The target is the transcriptional repressor of CtsR from Peptoniphilus, or possibly one domain of it.

Target sequence: MAKISNNIEEFLLQLLEEEEGSLEIQRSIIAKKFDCAPSQINYVLTTRFTPFKGFYVESRRGGGGFIRITKLTITEYGRKRENLFNEIGDSITLEKAHDIVEALYEMGKIDDDEKNLILVSISNRSLNKIREGKNEVRADILKNMIVYVLGGKEK

Starting minibinder: SSFMSEEEKKRALRILYISIIKLYLLFIDVEDALREAERRGASKEEIDSLKRKLDEIDKIIKALKKEQAEVQRQ

Structure prediction before any mutation:
């Protein structure tokens, strides 16, 4: 099971490189080459070719059964999101966290109520029971909230 | 080079920090707009305009990061 998935992934990655980042292929070609079920192909597409990993997958229903995989410009997209998280770091003071939350508000990412709830949630009073690693917990909470705010409701 | 008081240095670093955060958020917004434009098949002119905006924002971020490092060294 895992070996077939890895082999399908490697095949598609090789074709993507040969096609300079954009690939169209019929599911039937993949299924025949690897003697696998459509569910195995869908598993690979949904777990290995995600926007988070730098890919966009389109499916066309109907008699063709095409899939289209586009390699995103992951370096710039992922780098800026990574850079934002690096400004938070593994540990953050309340003062710096407040500046980030204020920036989210000023850029229209959160409203007044959301801003206040985030600030209360990461405040020293709310984290009072944490004897070590308070600033590390604050950083983790803030990162998770930013993931949610920037469009990742399930993350 | 210019040397700052501790209060001026602290204020400058805070302003740079906030500006860099806002520019990362702006970059992400414009990149999302580019992806939406590509998905709906927007004109080459619109897509190229969005790409130019991304390049411009990235250049400003790099300049501010350089200034941030210079202020930190003082």
């Amino acid at each position: 099971m895992a070996k077939i998935s890895n082999n399908i992934e490697e095949f598609l990655l090789q074709l993507l490189e040969e096609e300079e980042g954009s690939l169209e292929i019929q599911r039937s070609i993949i299924a025949k080459k690897f003697d696998c079920a459509p569910s195995q192909i869908n598993y690979v597409l949904t777990t290995r070719f995600t926007p988070f990993k730098g890919f966009y997958v389109e499916s066309r229903r109907g008699g063709g059964g095409f899939i289209r995989i586009t390699k995103l410009t992951i370096t710039e997209y992922g780098r800026k999101r990574e850079n934002l998280f690096n400004e938070i770091g593994d540990s953050i003071t309340l003062e710096k966290a407040h500046d980030i939350v204020e920036a989210l508000y000023e850029m229209g990412k959160i409203d007044d109520d959301e801003k206040n709830l985030i600030l209360v949630s990461i405040s020293n009073r709310s984290l009072n029971k944490i004897r070590e690693g308070k600033n590390e917990v604050r950083a983790d909470i803030l990162k998770n909230m930013i993931v949610y705010v920037l469009g990742g409701k399930e993350k | 080079s210019s040397f700052m008081s501790e209060e001026e240095k602290k204020r400058a670093l805070r302003i740079l920090y906030i500006s860099i955060i806002k520019l990362y958020l702006l970059f992400i917004d414009v990149e999302d707009a580019l992806r939406e434009a590509e998905r709906r098949g927007a004109s080459k002119e619109e897509i190229d305009s969005l790409k130019r905006k991304l390049d411009e924002i990235d250049k400003i971020i790099k300049a501010l990061k350089k200034e941030q490092a210079e202020v930190q060294r003082q």

Every structure and every change in binding described here is computed, not measured.

## Round 1: F27W+K65R

Next to the starting design, our first baseline, the F27W+K65R variant is predicted to bind the target worse. In the binder's first helix, Phe27 rests against target Lys80, and the larger tryptophan also reaches Tyr77. In the second helix, Arg65 keeps the salt bridge that lysine makes with target Glu87. These contacts do not explain the decline, and both mutations are dropped.

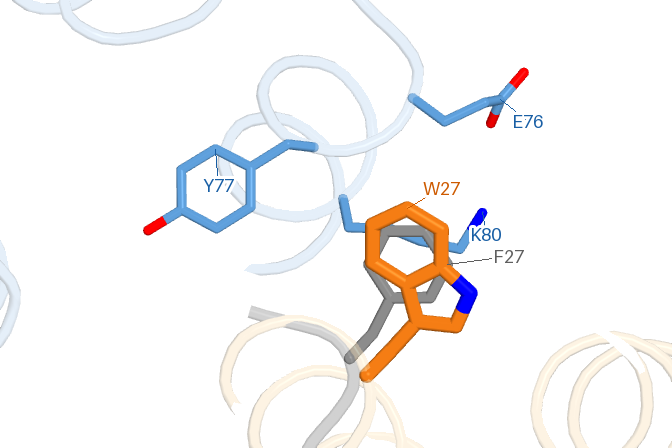
F27W near target Glu76, Tyr77 and Lys80, with the old side chain gray, the new one orange and target residues blue. Throughout, dashed lines are the polar contacts of just the one model drawn; the discussion ignores those that don't recur across predictions.

## Round 2: Y17R+D58E

Once Y17R+D58E is introduced, the modelled interaction stays about as strong. Binder Tyr17, in the first helix, hydrogen-bonds to the target's Glu87 backbone and packs against Glu87, Lys96 and Ile100. Arginine retains only Lys96, a like charge, but pairs with Asp99. Lengthening binder Asp58 breaks its salt bridge to target Lys80, while binder Lys10 finds Glu95. Gains and losses may cancel, and the baseline stands.

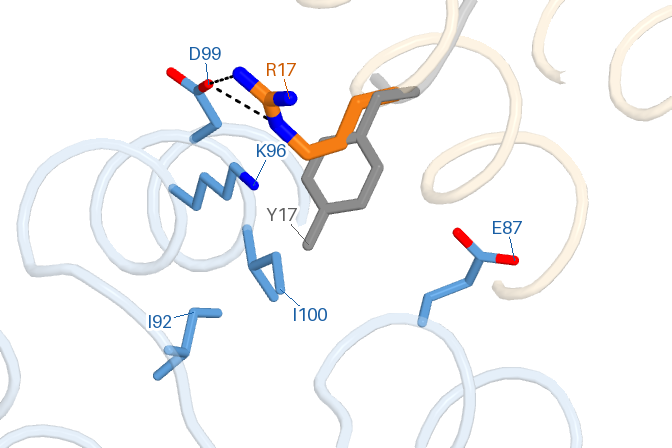
Y17R among target Glu87, Lys96, Asp99 and Ile100.

## Round 3: R35F+Q68R

R35F+Q68R strengthens predicted binding. Neither original residue has a lasting contact with the target. Phe35, in the first helix, now lays its ring against target Pro51, and Arg68, in the second, forms a salt bridge with target Glu87. Each suits its partner, nonpolar against nonpolar and positive against negative, so either could be responsible. This becomes the baseline.

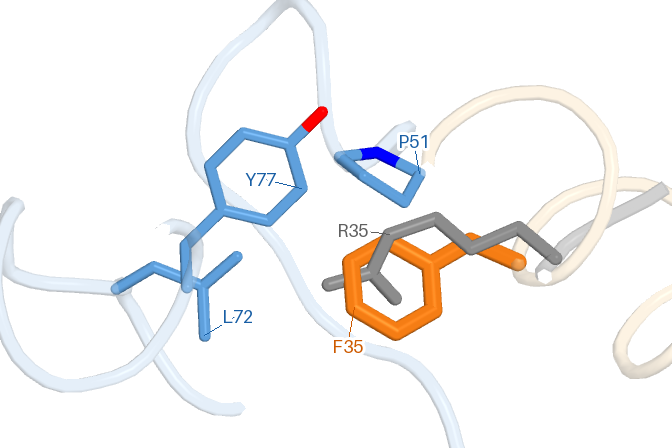
R35F beside target Pro51, Leu72 and Tyr77.

## Round 4: I18F+K22R+I28G

I18F+K22R+I28G renders the binder far less sticky in the prediction. All three sit in the first helix. Phe18 adds target Ala103 to the existing Asp99 contact, and Arg22 preserves the lysine's partners, including Glu106. Gly28, however, has no side chain to replace isoleucine against target Arg81, and glycine tends to destabilize helices. The binder shifts and its Tyr17 leaves Glu87. Glycine is a plausible but unproven cause, and the baseline is kept.

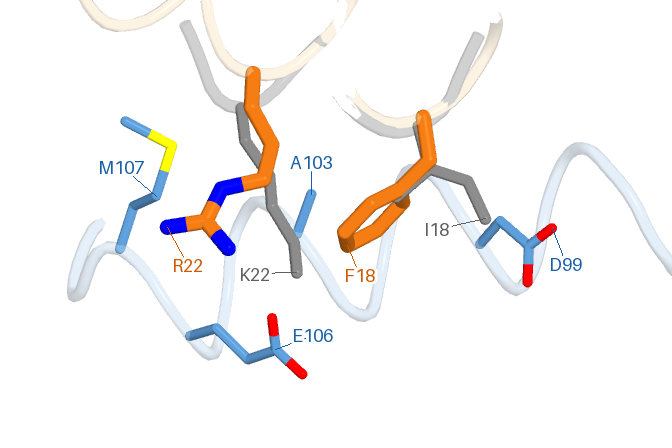
K22R and I18F facing target Asp99, Ala103, Glu106 and Met107.

## Round 5: I20M+D29E+R68W

I20M+D29E+R68W makes the binder's expected grip much weaker. Glu29 maintains the aspartate's salt bridge to Lys109 in a target loop. The losses center on target Glu87: Met20 only grazes it where isoleucine sat snugly, uncharged Trp68 cannot replace the arginine's salt bridge, and binder Tyr17 stops packing there as the pose moves. That suggests the area around Glu87 matters. The variant is discarded.

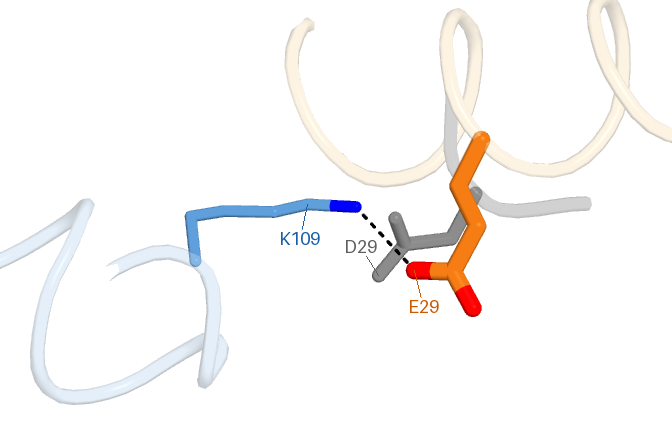
D29E opposite target Lys109.

## Round 6: Y17N+K65E

Compared with the baseline, the Y17N+K65E variant is predicted to bind better. Yet asparagine gives up the tyrosine's hydrogen bond and packing, and merely brushes target Glu87. Binder Lys65 is by now only marginally in touch with Glu87, and its replacement is just as tenuous against Asn83. Binder Ile61 gains target Lys80, but other packing is lost. The contacts offer no clear reason for the improvement. Both mutations carry forward.

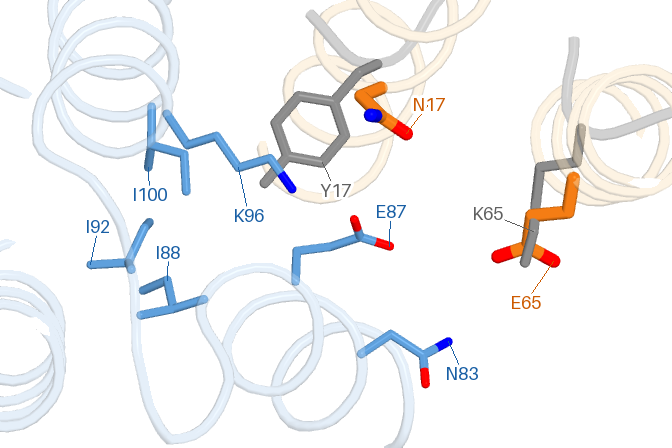
Y17N and K65E with target Asn83, Glu87, Lys96 and Ile100.

## Round 7: E46V+K53I+K62S

With E46V+K53I+K62S in place, the computed interaction weakens. These second-helix positions make no steady contact with the target before or after. Elsewhere, binder Ile21 regains target Leu84, and binder Glu65 comes near the like-charged Glu87. Repulsion may contribute, as may residues less suited to an exposed helix, but any effect is indirect. The baseline is unchanged.

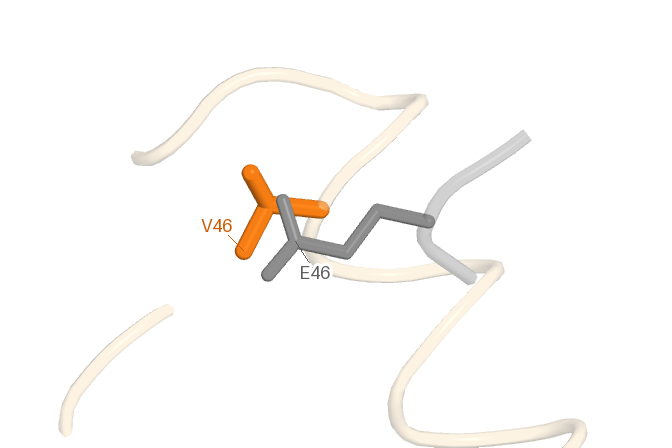
E46V, with no target residue close enough to draw.

## Round 8: F35R+E65K

F35R+E65K, which restores two starting residues, weakens predicted binding. In this baseline Phe35 has no persistent partner, and arginine only skims target Thr75. Lys65 trades a faint contact with target Asn83 for a faint one with Glu87. Such small differences explain little, though the result supports keeping at least one of Phe35 and Glu65. Both stay.

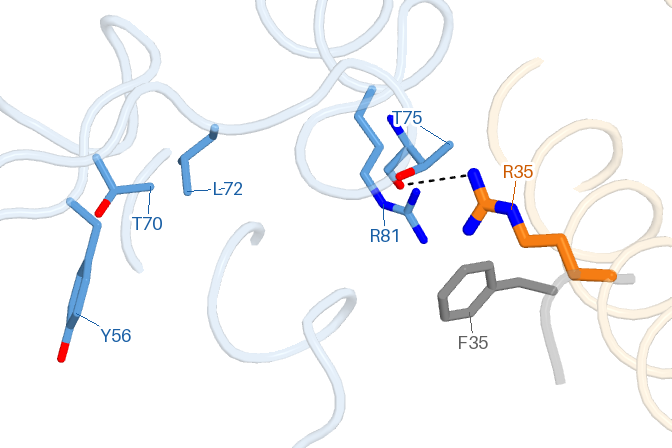
F35R near target Tyr56, Leu72, Thr75 and Arg81.

## Round 9: N17L+E46V+I57L

N17L+E46V+I57L leaves the binder stickier toward the target, according to the prediction. Where asparagine hardly reaches Glu87, Leu17 packs against target Glu87 and Lys96, whose carbon stems can accommodate a nonpolar neighbor. Binder Ile21 adds Leu84 and Ala103, and binder Leu25 adds Lys109. Val46 and Leu57 stay clear of the target, like the residues they replace. Leu17 is the most direct explanation, although it is not tested alone. All three join the baseline.

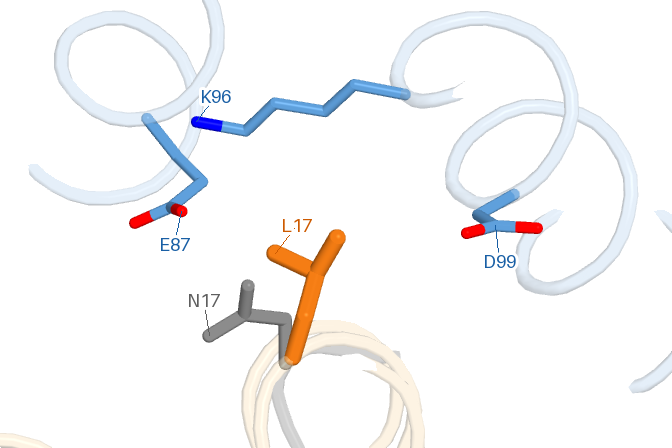
N17L beside target Glu87, Lys96 and Asp99.

## Round 10: I28Y+I61W

I28Y+I61W makes the binder bind far worse in the model. Binder Ile28 lies against target Lys80 and Arg81. Tyrosine extends to Phe52 and Leu150 and hydrogen-bonds to the Lys80 and Arg81 backbone, while Trp61 keeps the isoleucine's contact with Lys80. However, binder Tyr24 loses Lys80, and binder Asp32 and Phe35 lose Tyr77. The bulky rings may displace their neighbors, so a richer local contact need not improve the whole interface. Neither is kept.

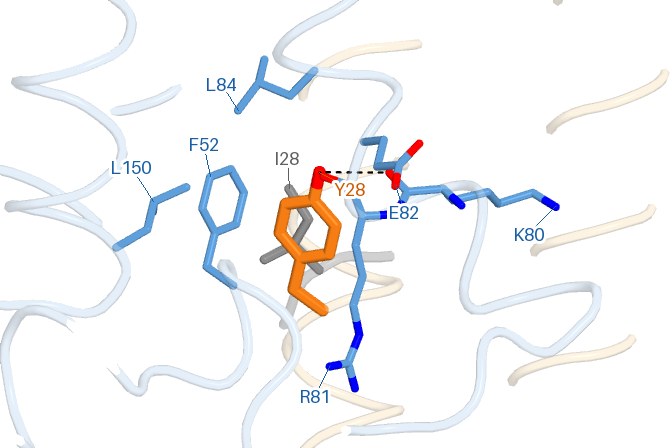
I28Y among target Phe52, Lys80, Arg81 and Leu150.

## Round 11: L25Q+F27L

Against the baseline, the L25Q+F27L variant is expected to bind far worse. Binder Leu25 occupies a largely hydrophobic patch formed by target Leu104, Met107, Leu150 and the stem of Lys109, while Phe27 covers Lys80. The variant yields no reliable pose, so its contacts cannot be read. Burying a polar glutamine in that patch is probably costly, and losing the ring may add to the damage. The baseline holds.

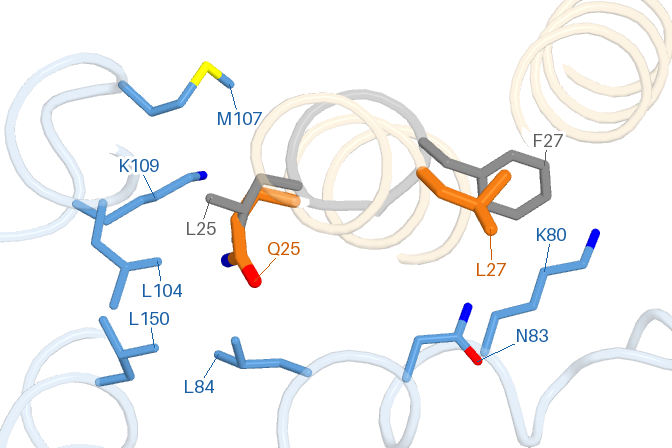
L25Q and F27L with target Lys80, Leu104, Met107, Lys109 and Leu150.

## Round 12: F27V+R39H

Once F27V+R39H is introduced, the predicted interaction weakens sharply. Valine falls short of target Lys80, and binder Tyr24 and Ile61 lose that residue too. Binder Arg39, in the first helix, reaches a target strand, lying against Tyr56 and pairing with Glu58. Histidine, shorter and mostly uncharged, does neither. Either loss could account for the drop, and both mutations are rejected.

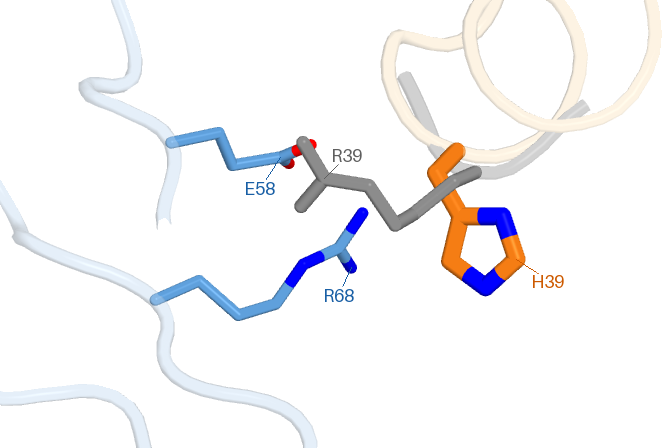
R39H near target Glu58 and Arg68, with the old binder laid onto the new pose.

## Round 13: K22R+F35R

K22R+F35R greatly reduces modelled binding. Binder Lys22 lies across target Ala103, Glu106 and Met107 and forms a salt bridge with Glu106. Here arginine holds only Met107. In the current baseline, Phe35 nestles among target Pro51, Tyr56, Leu72 and Tyr77, a site suited to an aromatic ring, whereas Arg35 just grazes Tyr77. The pose shifts and binder Asp32 loses its hydrogen bond to Tyr77. The baseline remains.

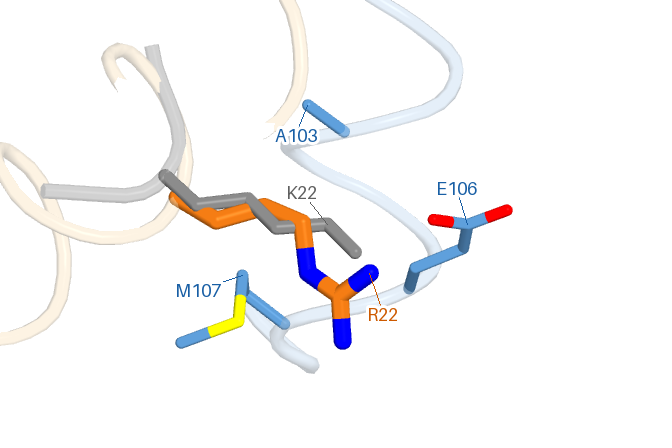
K22R facing target Ala103, Glu106 and Met107.

## Round 14: F35L+E65K

F35L+E65K makes the binder less sticky in the calculation. Leucine is hydrophobic but holds none of the target residues around Phe35, suggesting that ring size and shape matter. Binder Asp32 again loses Tyr77. Lys65 only brushes target Glu87, and binder Leu17 slips off it as Tyr24 moves on. Because E65K accompanies the change, position 35 cannot take all the blame. Neither mutation is adopted.

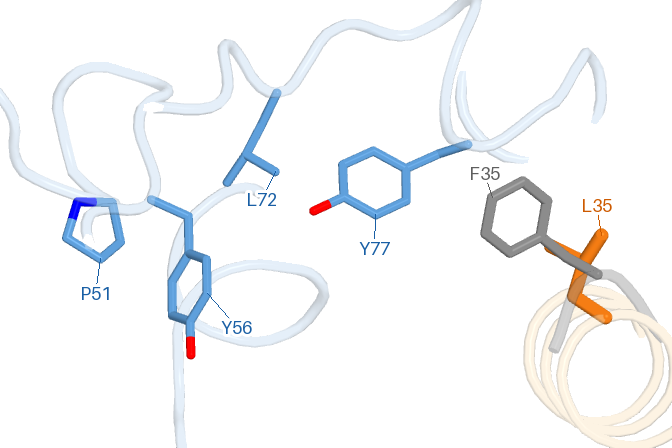
F35L among target Pro51, Tyr56, Leu72 and Tyr77.

## Round 15: K22R+E65V

K22R+E65V makes predicted binding much worse. Arg22 keeps the salt bridge to target Glu106 and the Met107 contact but lifts off Ala103, and binder Leu25 loses Lys109. Val65 gives up the slight touch on target Asn83 and is a poorer helix former than glutamate. These changes seem modest for so large a drop. Arg22 has fared badly in every combination, though it is never isolated. The baseline is retained.

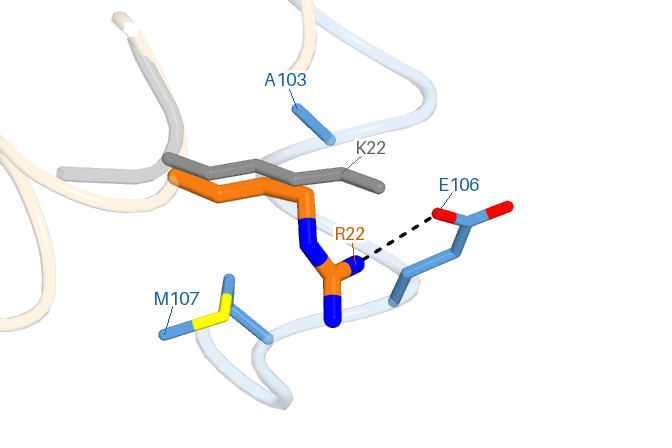
K22R alongside target Ala103, Glu106 and Met107.

## Round 16: R14M+L17K+Y24E

Next to the baseline, the R14M+L17K+Y24E variant is predicted to bind far worse. Methionine removes the charge that pairs binder Arg14 with target Asp99. Lysine puts a positive charge where Leu17 meets target Lys96, and glutamate replaces the Tyr24 ring that covers target Lys80, Asn83 and Leu84. No dependable pose emerges, so the causes cannot be separated, although round 2 suggests a positive charge at 17 can be tolerated. The variant is set aside.

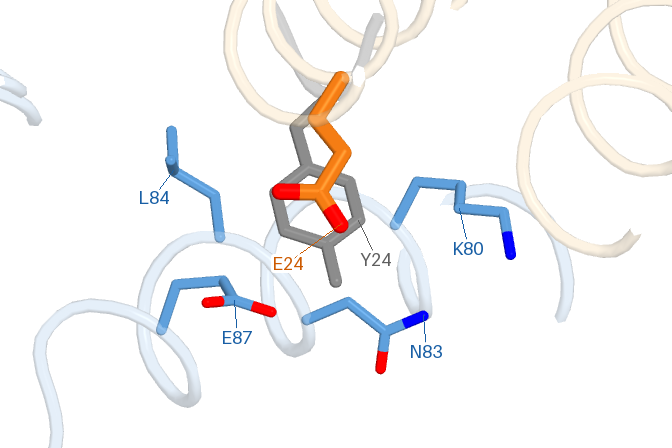
Y24E near target Lys80, Asn83, Leu84 and Glu87.

## The final design

The best design comes from round 9 and differs from the start by Y17L+R35F+E46V+I57L+K65E+Q68R. It is predicted to bind far better than the starting minibinder, with a confidently modelled interface.

Final sequence: SSFMSEEEKKRALRILLISIIKLYLLFIDVEDALFEAERRGASKEVIDSLKRKLDELDKIIKALEKERAEVQRQ

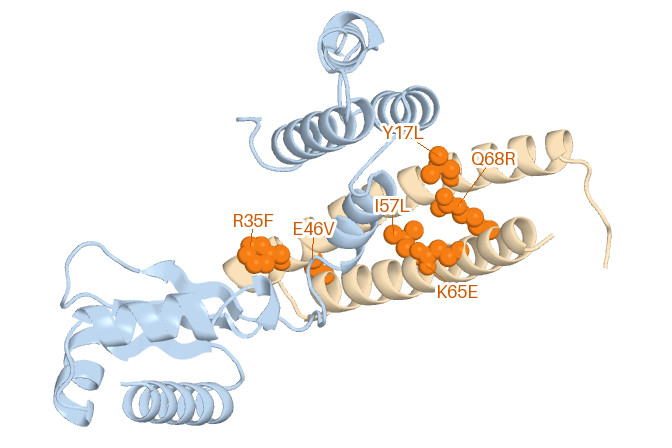
The final complex, with the target pale blue, the binder pale orange and the side chains that differ from the start as orange spheres.

## What this target wants

The predictions favor a binder whose first helix presents a nonpolar face to the target's helices. Binder Ile21 and Leu25 cover the patch of Leu84, Ile100, Ala103, Leu104, Met107 and Leu150. Binder Tyr24, Phe27 and Ile28 gather around target Lys80, supported by Ile61. Position 17 accepts varied side chains, with leucine in the best design. Farther along, an aromatic ring at 35 suits the site formed by target Pro51, Tyr56, Leu72 and Tyr77.

The favored design surrounds this packing with complementary charges. Binder Lys10, Arg14, Lys22, Arg39 and Arg68 pair with target Glu95, Asp99, Glu106, Glu58 and Glu87, respectively. Binder Asp29, Asp32 and Asp58 pair with target Lys109, Arg81 and Lys80. Glutamate is preferred at binder position 65, though the contacts do not show why.

The predictions disfavor variants with polar replacements at 24 or 25, resized side chains at 27 or 28, tryptophan at 61, or arginine at 22. The same goes for variants lacking Phe35, Arg39 or Arg68. Every mutation was tested alongside others, so these preferences are inferred from combinations.